# Redesigning a minibinder against a bacterial DUF2203 family protein

The target was a bacterial DUF2203 family protein, possibly a single domain of it. All structures and outcomes here are predictions, with no affinity measurements behind them.

Target sequence: MRVFTLKEARDLLVKIKPIAEDIRHKKEELRNLYEELNAQEDELEQMYVKTRIKELEAQIKRHLARIEELGGVIKGLDPLLVDFLSEHNGRYIWLCWKEDEETIMYWHELNEGFAGRRPVEELEESETLF

Starting binder, 73 residues: MSEKEKKIKRIAKKLVEIGENNEDDPEFQETVISNLEQIKEYAKKYSPKVYKVLRWEGVFDFSTLLKYLDEIE

Predicted structure:
């Protein structure tokens, strides 16, 4: 698993954000298809809708794999949460991004989740004086 | 063409289009092919024209299959 500085993770996020936006669009389309499936009584039409659902799920899966190839770690899908492993003062932390945020603005401990997020400015404040 | 035949043709075309758009995903391709086999069984009973296209065993790809389905009157 790769370790990123805040700058490296933020630079990488530039490539991840378009992928995340396409995931968001596909999730909305997927919700619409499930509604259509629930209303559909015709066996052949159901087969088509089910196939479309599988197509979108596969596309989302490929996008998630692409984010992970870039070095992000998927922590949730609704909303999309992407963490980057980082190091600060000799210990590992998560740099945390949620799909509607402009950049990486938060971090949390390895054993915490989204609810434990703190501003990345804390990482700068804890630098030692040299 | 009867309403049932029109539906069979339409769904077969839609499935073939999905297959064409996803040729690089082997696991998903198996799903599309399985669904086309089911449509072929319906077509055997209700649409000889669609059945004839779907039973082709030669050098067959989704683009060619779509072309032949489009040519059915």
């Amino acid at each position: 698993m790769r370790v990123f500085t805040l700058k490296e993770a933020r630079d990488l996020l530039v490539k991840i954000k378009p992928i995340a936006e396409d995931i968001r669009h596909k999730k909305e389309e997927l919700r619409n298809l499930y509604e259509e499936l629930n209303a559909q009584e015709d066996e052949l039409e159901q087969m088509y809708v089910k196939t479309r659902i599988k197509e979108l799920e596969a596309q989302i899966k490929r996008h998630l794999a692409r984010i992970e190839e870039l070095g992000g770690v998927i922590k949730g899908l609704d909303p999309l949460l992407v963490d980057f492993l980082s190091e600060h003062n000799g210990r590992y932390i998560w740099l945390c991004w949620k799909e509607d945020e402009e950049t990486i603005m938060y971090w949390h401990e390895l054993n915490e989740g989204f609810a434990g997020r703190r501003p990345v400015e804390e990482l700068e404040e804890s630098e030692t004086l040299f | 063409m009867s309403e049932k035949e029109k539906k069979i043709k339409r769904i077969a075309k839609k499935l073939v289009e999905i297959g064409e758009n996803n040729e690089d995903d082997p696991e998903f391709q198996e799903t599309v092919i399985s669904n086309l086999e089911q449509i072929k069984e319906y077509a055997k009973k209700y649409s000889p024209k669609v059945y004839k296209v779907l039973r082709w065993e030669g050098v067959f790809d989704f683009s060619t299959l779509l072309k032949y389905l489009d040519e059915i009157e």

The binder laid its first two helices along a helical stretch of the target. Ile11, Lys14, Leu15 and Ile18 of helix 1 covered a patch including target Leu44, Tyr48 and Thr51. From helix 2, Asn35, Gln38 and Ile39 met target Met47, while Phe28 lay against target Thr51, Lys54 and Glu55. Salt bridges joined Lys7, Arg10 and the loop residue Asp25 to target Asp42, Glu45 and Arg62, respectively.

Each variant was built on, and compared with, the running best. Below, residues belong to the binder unless marked as the target's.

## Variant 1

Ile18 to Met, Asn21 to Lys and Gln38 to Phe were favored by the calculation and became the running best. Met18 kept isoleucine's contacts with target Tyr48, Thr51 and Arg52 and also reached Glu55. Lys21 formed a salt bridge with that glutamate, which asparagine had only grazed. In helix 2, Phe38 extended glutamine's contact with target Met47 to Glu43 and Leu44. Broader packing and charge pairing could both have helped.

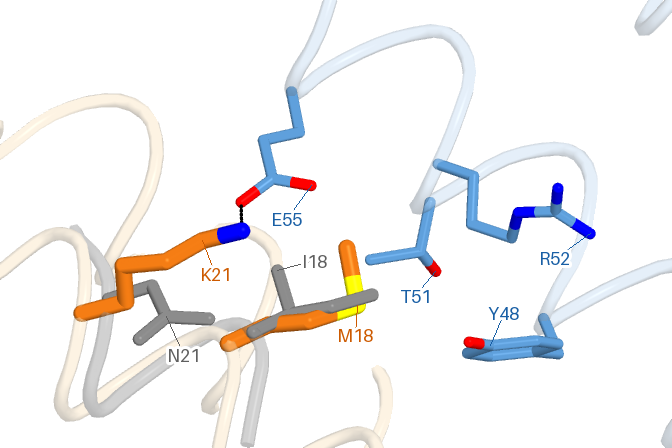
Ile18 to Met and Asn21 to Lys beside target Tyr48, Thr51, Arg52 and Glu55, with old side chains gray, new ones orange and target residues blue. In every panel, a dashed line is a polar contact in that particular model; the text goes by what most predictions agree on, which may be fewer bonds.

## Variant 2

The calculation strongly disfavored Lys14 to Tyr, Phe28 to Lys, Thr31 to Ser and Asn35 to Ser. No reliable binding arrangement emerged, so new contacts could not be read. Replacing the Phe28 ring with a positive charge near target Lys54 was one plausible cost.

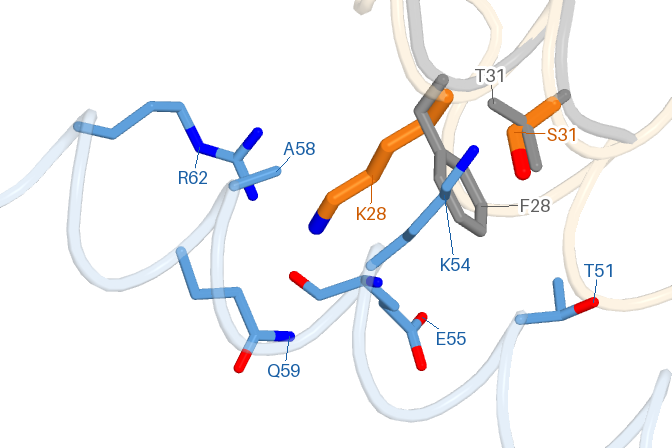
Phe28 to Lys and Thr31 to Ser, overlaid on the earlier design's pose, near target Thr51, Lys54 and Glu55.

## Variant 3

Ile8 to Met, Lys14 to Tyr and Tyr42 to Val were strongly disfavored, again leaving the binder's placement uncertain. Lys14 had rested on target Tyr48, and Tyr42 on target Leu44. Tyrosine at 14 was shared with variant 2, which made it a suspect without isolating it.

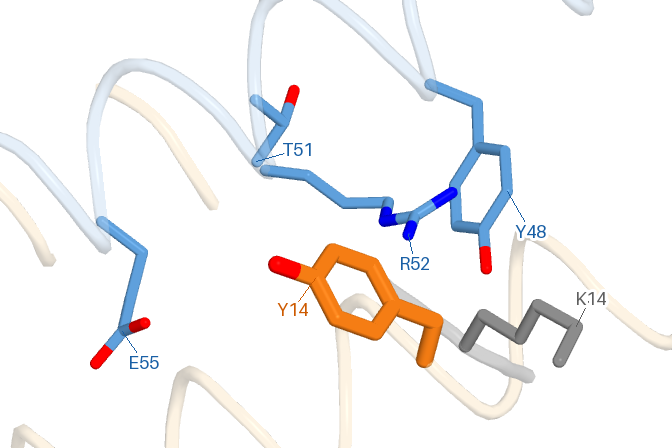
Lys14 to Tyr near target Tyr48, Thr51, Arg52 and Glu55.

## Variant 4

Lys7 to Leu, Arg10 to Met, Lys21 to Arg and Tyr42 to Ala formed a strongly disfavored set. The model could not dock it convincingly. The first two mutations removed the positive partners of target Asp42 and Glu45, and alanine probably left target Leu44 less covered.

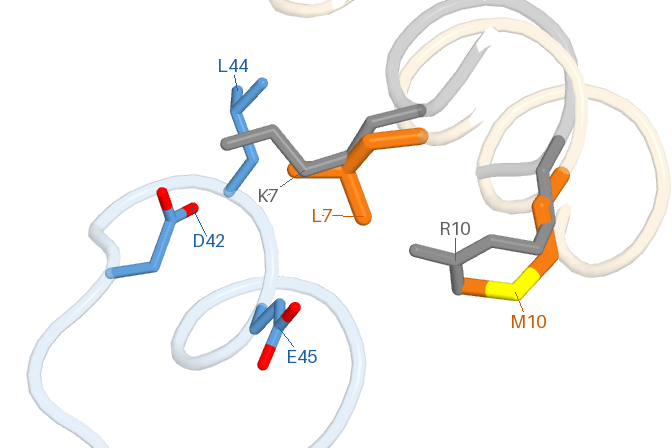
Lys7 to Leu and Arg10 to Met near target Asp42, Leu44 and Glu45.

## Variant 5

The calculation favored Lys14 to Met, Val16 to Ala, Asn35 to Ser and Ile39 to Val, and all were carried into the running best. Met14 lay on target Tyr48 as lysine had, but without a charge, which may suit an aromatic face. Ser35 kept the hydrogen bond to target Thr51 while giving up Met47. Val39 only brushed target Leu44, and position 16 stayed outside the interface. Meanwhile, Ile8 gained contact with target Leu44 and Leu15 with target Tyr48, suggesting that helix 1 had settled closer.

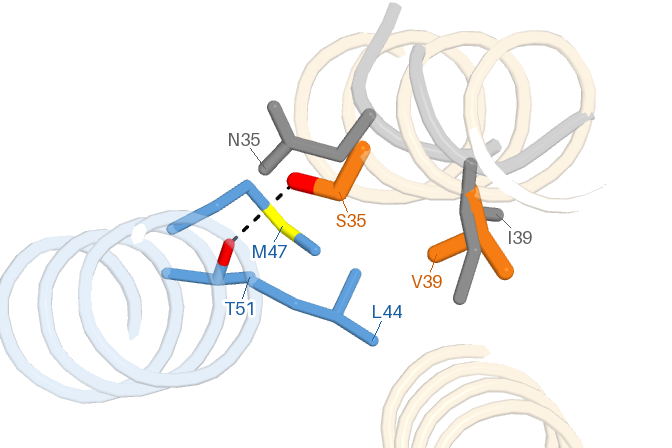
Asn35 to Ser and Ile39 to Val near target Leu44, Met47 and Thr51.

## Variant 6

Met14 to Asp, Lys21 to Asn and Phe28 to Trp were heavily disfavored. Asp14 gained a hydrogen bond to target Tyr48, but Asn21 lost the salt bridge to target Glu55. Trp28, though larger, no longer touched target Thr51, and neither did Met18. The new hydrogen bond apparently could not offset the lost packing and charge pairing.

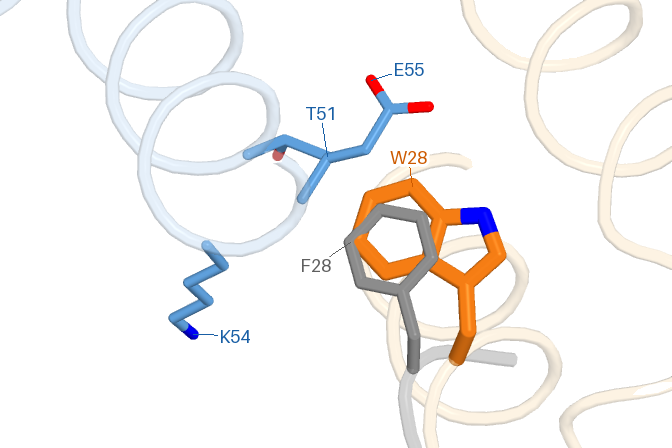
Phe28 to Trp beside target Thr51, Lys54 and Glu55.

## Variant 7

The calculation strongly disfavored Leu15 to Asn, Glu27 to Asp, Phe38 to Ile and Tyr42 to Gln. It found no dependable placement. Leu15 had sat centrally against target Met47, Tyr48 and Thr51, where a polar amide would probably fit poorly. Both rings covering target Leu44 were also gone.

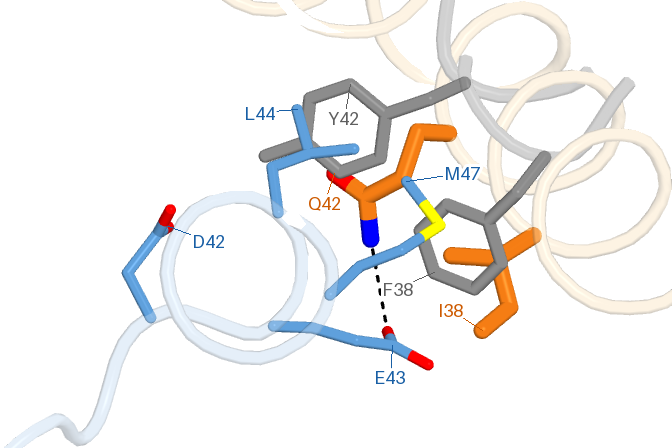
Phe38 to Ile and Tyr42 to Gln near target Asp42, Glu43, Leu44 and Met47.

## Variant 8

Asn22 to Gly, Glu27 to His and Phe38 to Tyr were disfavored. Tyr38 preserved the ring's packing and added a hydrogen bond to target Glu43. However, Gly22 lost its hydrogen bond to target Glu55, and His27 its salt bridge to target Lys61. The Lys21 and Asp25 bridges also disappeared, although Glu23 picked up target Arg62. The cost may therefore have lain around the loop.

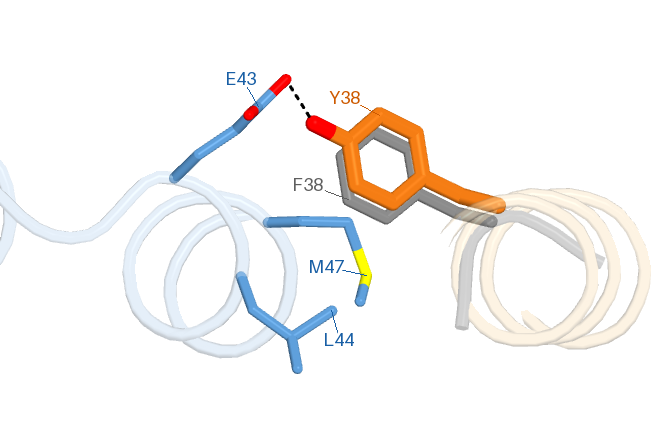
Phe38 to Tyr beside target Glu43, Leu44 and Met47.

## Variant 9

With Leu15 to Ile, Phe28 to Leu and Phe38 to Val, the variant was disfavored. Ile15 and Val38 each retained only target Met47, and Leu28 let go of target Thr51. All remained hydrophobic, so reduced surface coverage was a likely explanation.

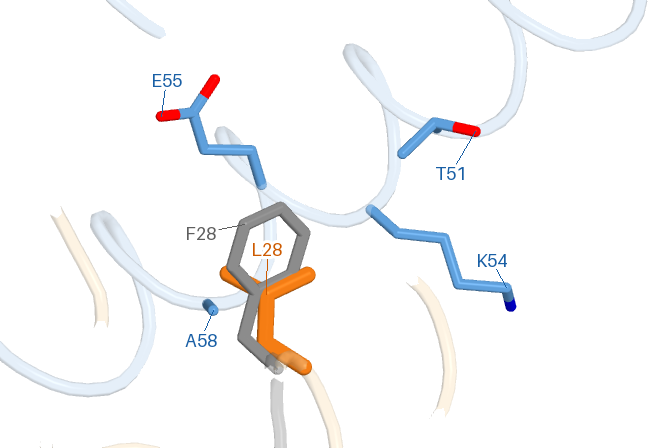
Phe28 to Leu near target Thr51, Lys54, Glu55 and Ala58.

## Variant 10

Ile11 to Leu, Asp25 to Glu, Phe28 to Asp and Tyr42 to Asn were disfavored by a wide margin. Leu11 exchanged target Leu44 for Met47, while Leu15 and Met18 both left target Tyr48, suggesting a shifted helix. Glu25 lost the bridge to target Arg62 despite keeping its charge. Asp28 merely skimmed target Ala58, abandoning the ring's packing site, whereas Asn42 still touched target Leu44.

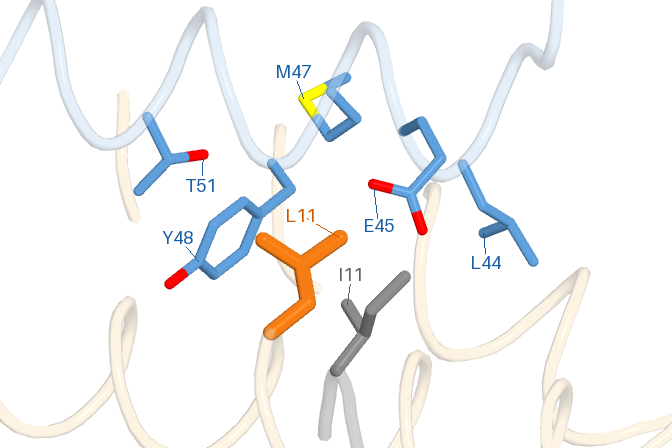
Ile11 to Leu near target Leu44, Glu45, Met47, Tyr48 and Thr51.

## Variant 11

The calculation strongly disfavored Leu15 to Tyr, Thr31 to Asp and Val39 to Lys. No trustworthy complex resulted. Tyrosine may have crowded the central site, and Lys39 would have brought a charge beside hydrophobic target Leu44 and Met47.

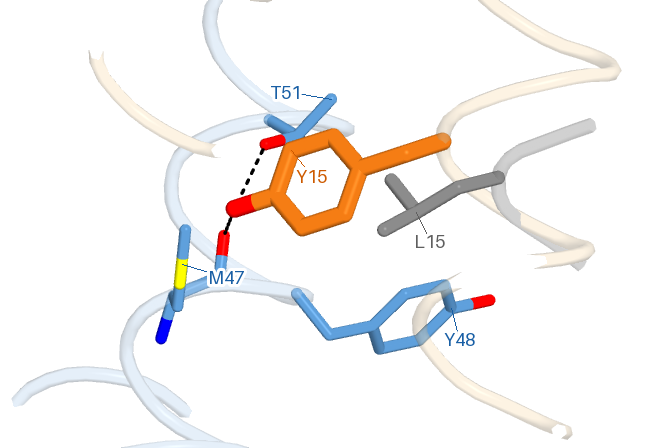
Leu15 to Tyr near target Met47, Tyr48 and Thr51.

## Variant 12

Leu15 to Asn, Asn22 to Leu, Phe28 to Leu and Tyr42 to Leu were strongly disfavored, with the docking unresolved. As in variant 7, a polar residue at 15 came with the loss of aromatic packing, so their effects could not be separated.

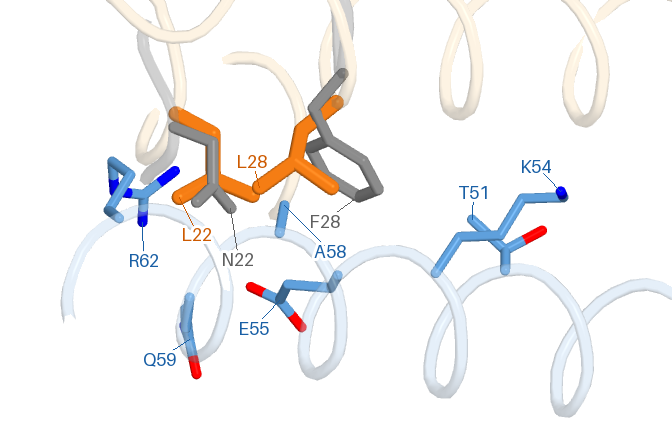
Phe28 to Leu and Asn22 to Leu, overlaid on the earlier design's pose, near target Thr51, Lys54, Glu55 and Gln59.

## Variant 13

Leu15 to Ile, Ser34 to Lys, Tyr46 to His and Val53 to Ile left the calculation essentially indifferent, and the running best stood. Positions 34, 46 and 53 made no lasting target contact before or after. Ile15 kept only target Tyr48, while Ser35 picked up target Met47. Isoleucine thus seemed tolerable here, pointing suspicion in variant 9 toward the lost phenylalanines.

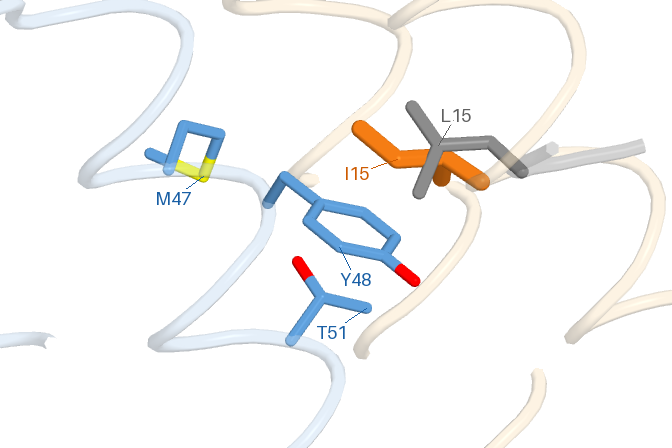
Leu15 to Ile beside target Met47, Tyr48 and Thr51.

## Variant 14

Leu15 to Met, Asn22 to Leu and Glu27 to Asp were neither favored nor disfavored, and were not carried forward. Met15 held target Met47 and Tyr48 but lost Thr51. Leu22 traded a hydrogen bond for packing against target Glu55 and Gln59. The shorter Asp27 scarcely reached target Lys61, and Asp24 replaced Asp25 as the partner of target Arg62. These edge contacts appeared adaptable.

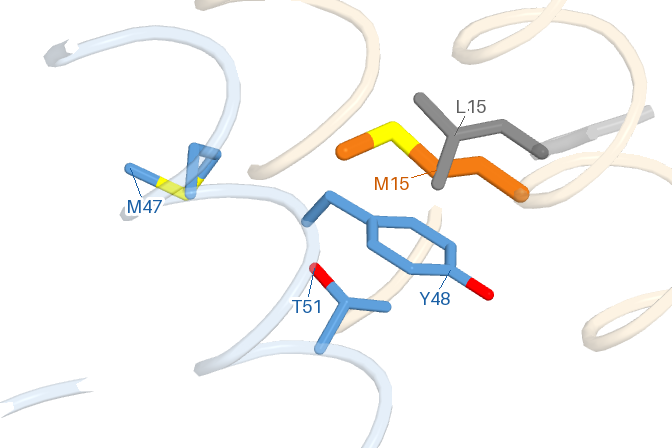
Leu15 to Met beside target Met47, Tyr48 and Thr51.

## Variant 15

Ile8 to Leu, Ile11 to Leu, Asp25 to Asn and Phe28 to Trp were heavily disfavored. No credible arrangement remained to explain why. Both isoleucines had touched target Leu44, so altered branching may have mattered, but Asn25 also removed the charge facing target Arg62, and Trp28 enlarged a packing ring.

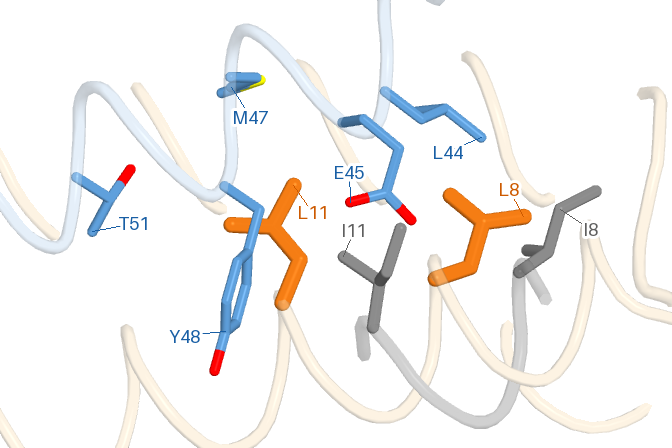
Ile11 to Leu and Ile8 to Leu near target Leu44, Met47 and Tyr48.

## Variant 16

The calculation strongly disfavored Ile8 to Val, Asn22 to Ser and Ser35 to Glu. Glu35 gained a salt bridge to target Lys54 and contact with Met47, but surrendered the hydrogen bond to target Thr51. Val8 withdrew almost entirely from target Leu44, Ser22 lost target Glu55, and the Lys21 and Glu27 bridges broke. A long, charged side chain at 35 may have disturbed the fit.

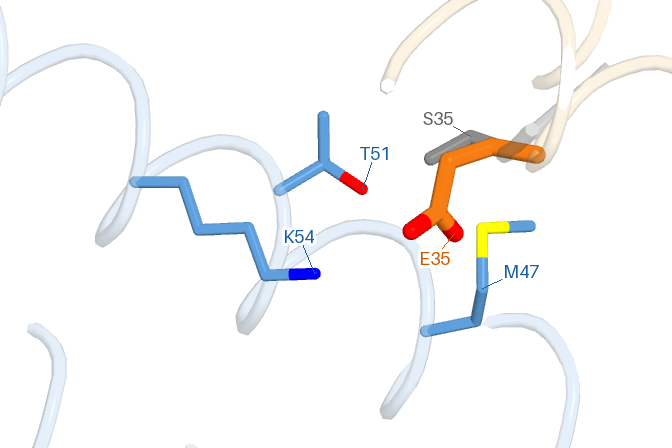
Ser35 to Glu beside target Met47, Thr51 and Lys54.

## Variant 17

Asp25 to Trp, Thr31 to Gln and Tyr42 to His were disfavored. Gln31 and His42 added hydrogen bonds to target Lys54 and Glu43, respectively. Trp25 lay against target Ala58 and Arg62 in place of a salt bridge. Elsewhere, Ile8 lost target Leu44 and Ile11 lost target Tyr48, so the polar gains may have cost helix 1 packing.

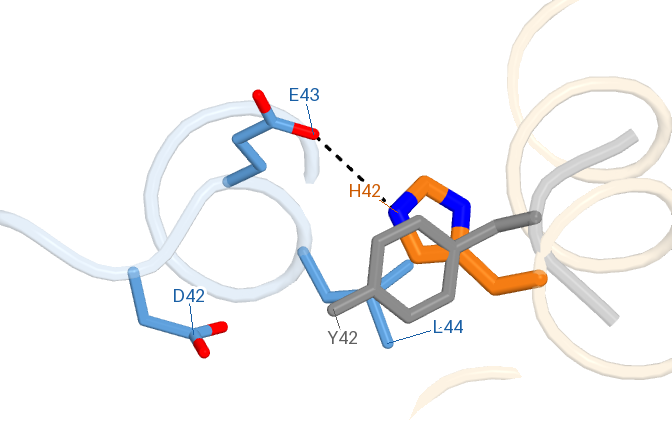
Tyr42 to His near target Asp42, Glu43 and Leu44.

## Variant 18

The calculation disfavored Arg10 to Lys, Glu27 to Ile and Phe28 to Asp. Lys10 and Ile27 lost the bridges to target Glu45 and Lys61. Asp28 paired with target Arg62, but it gave up the ring's packing and sat near the like-charged target Glu55, probably an unfavorable exchange.

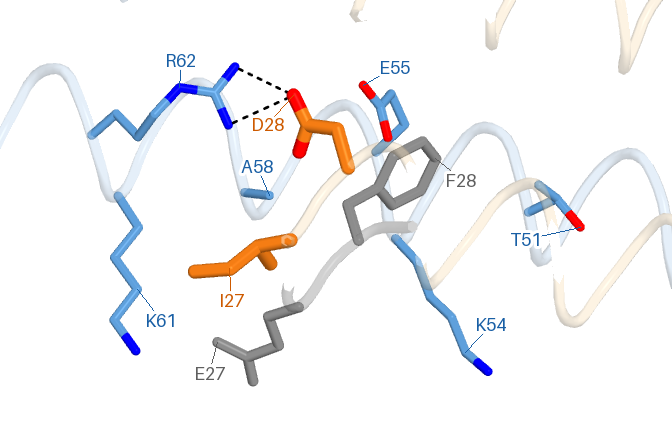
Phe28 to Asp and Glu27 to Ile near target Glu55, Lys61 and Arg62.

## The final design

The overall best was variant 5, which also carried the mutations of variant 1. The calculation strongly favored it over the start and predicted its interface with confidence.

Final binder: MSEKEKKIKRIAKMLAEMGEKNEDDPEFQETVISSLEFVKEYAKKYSPKVYKVLRWEGVFDFSTLLKYLDEIE

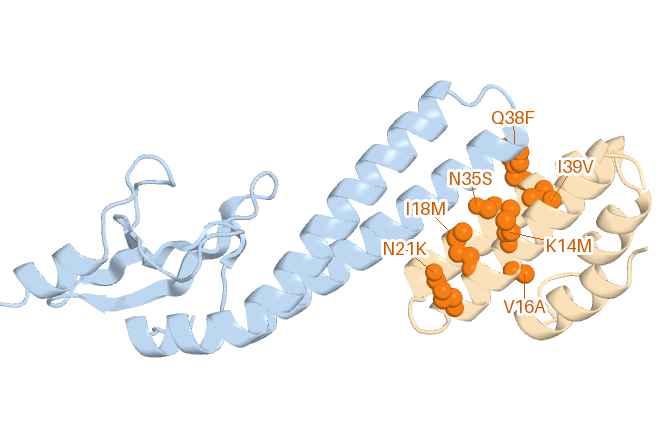
The final complex, with the target pale blue, the binder pale orange and side chains that differ from the start as orange spheres.

## What this target wants

Mutations always came in groups, so these preferences are inferences. The predictions favor a hydrophobic strip of Ile8, Ile11, Met14, Leu15 and Met18 over target Leu44, Met47, Tyr48 and Thr51. Position 15 accepted isoleucine or methionine, whereas asparagine and tyrosine appeared only in strongly disfavored variants.

On helix 2, they favor Phe28 against target Thr51, Lys54 and Glu55, with Phe38 and Tyr42 over target Leu44. Every variant replacing one of these rings was disfavored. Position 35 appears to suit a small hydrogen-bonding side chain facing target Thr51.

Around the edge, the predictions favor complementary charges: Lys7, Arg10 and Lys21 for target Asp42, Glu45 and Glu55, and acidic residues near the loop for target Lys61 and Arg62. Positions 22 and 27 allowed some latitude. They argue against putting acidic side chains at 14, 28 or 35, and against giving up established packing for an extra hydrogen bond or salt bridge.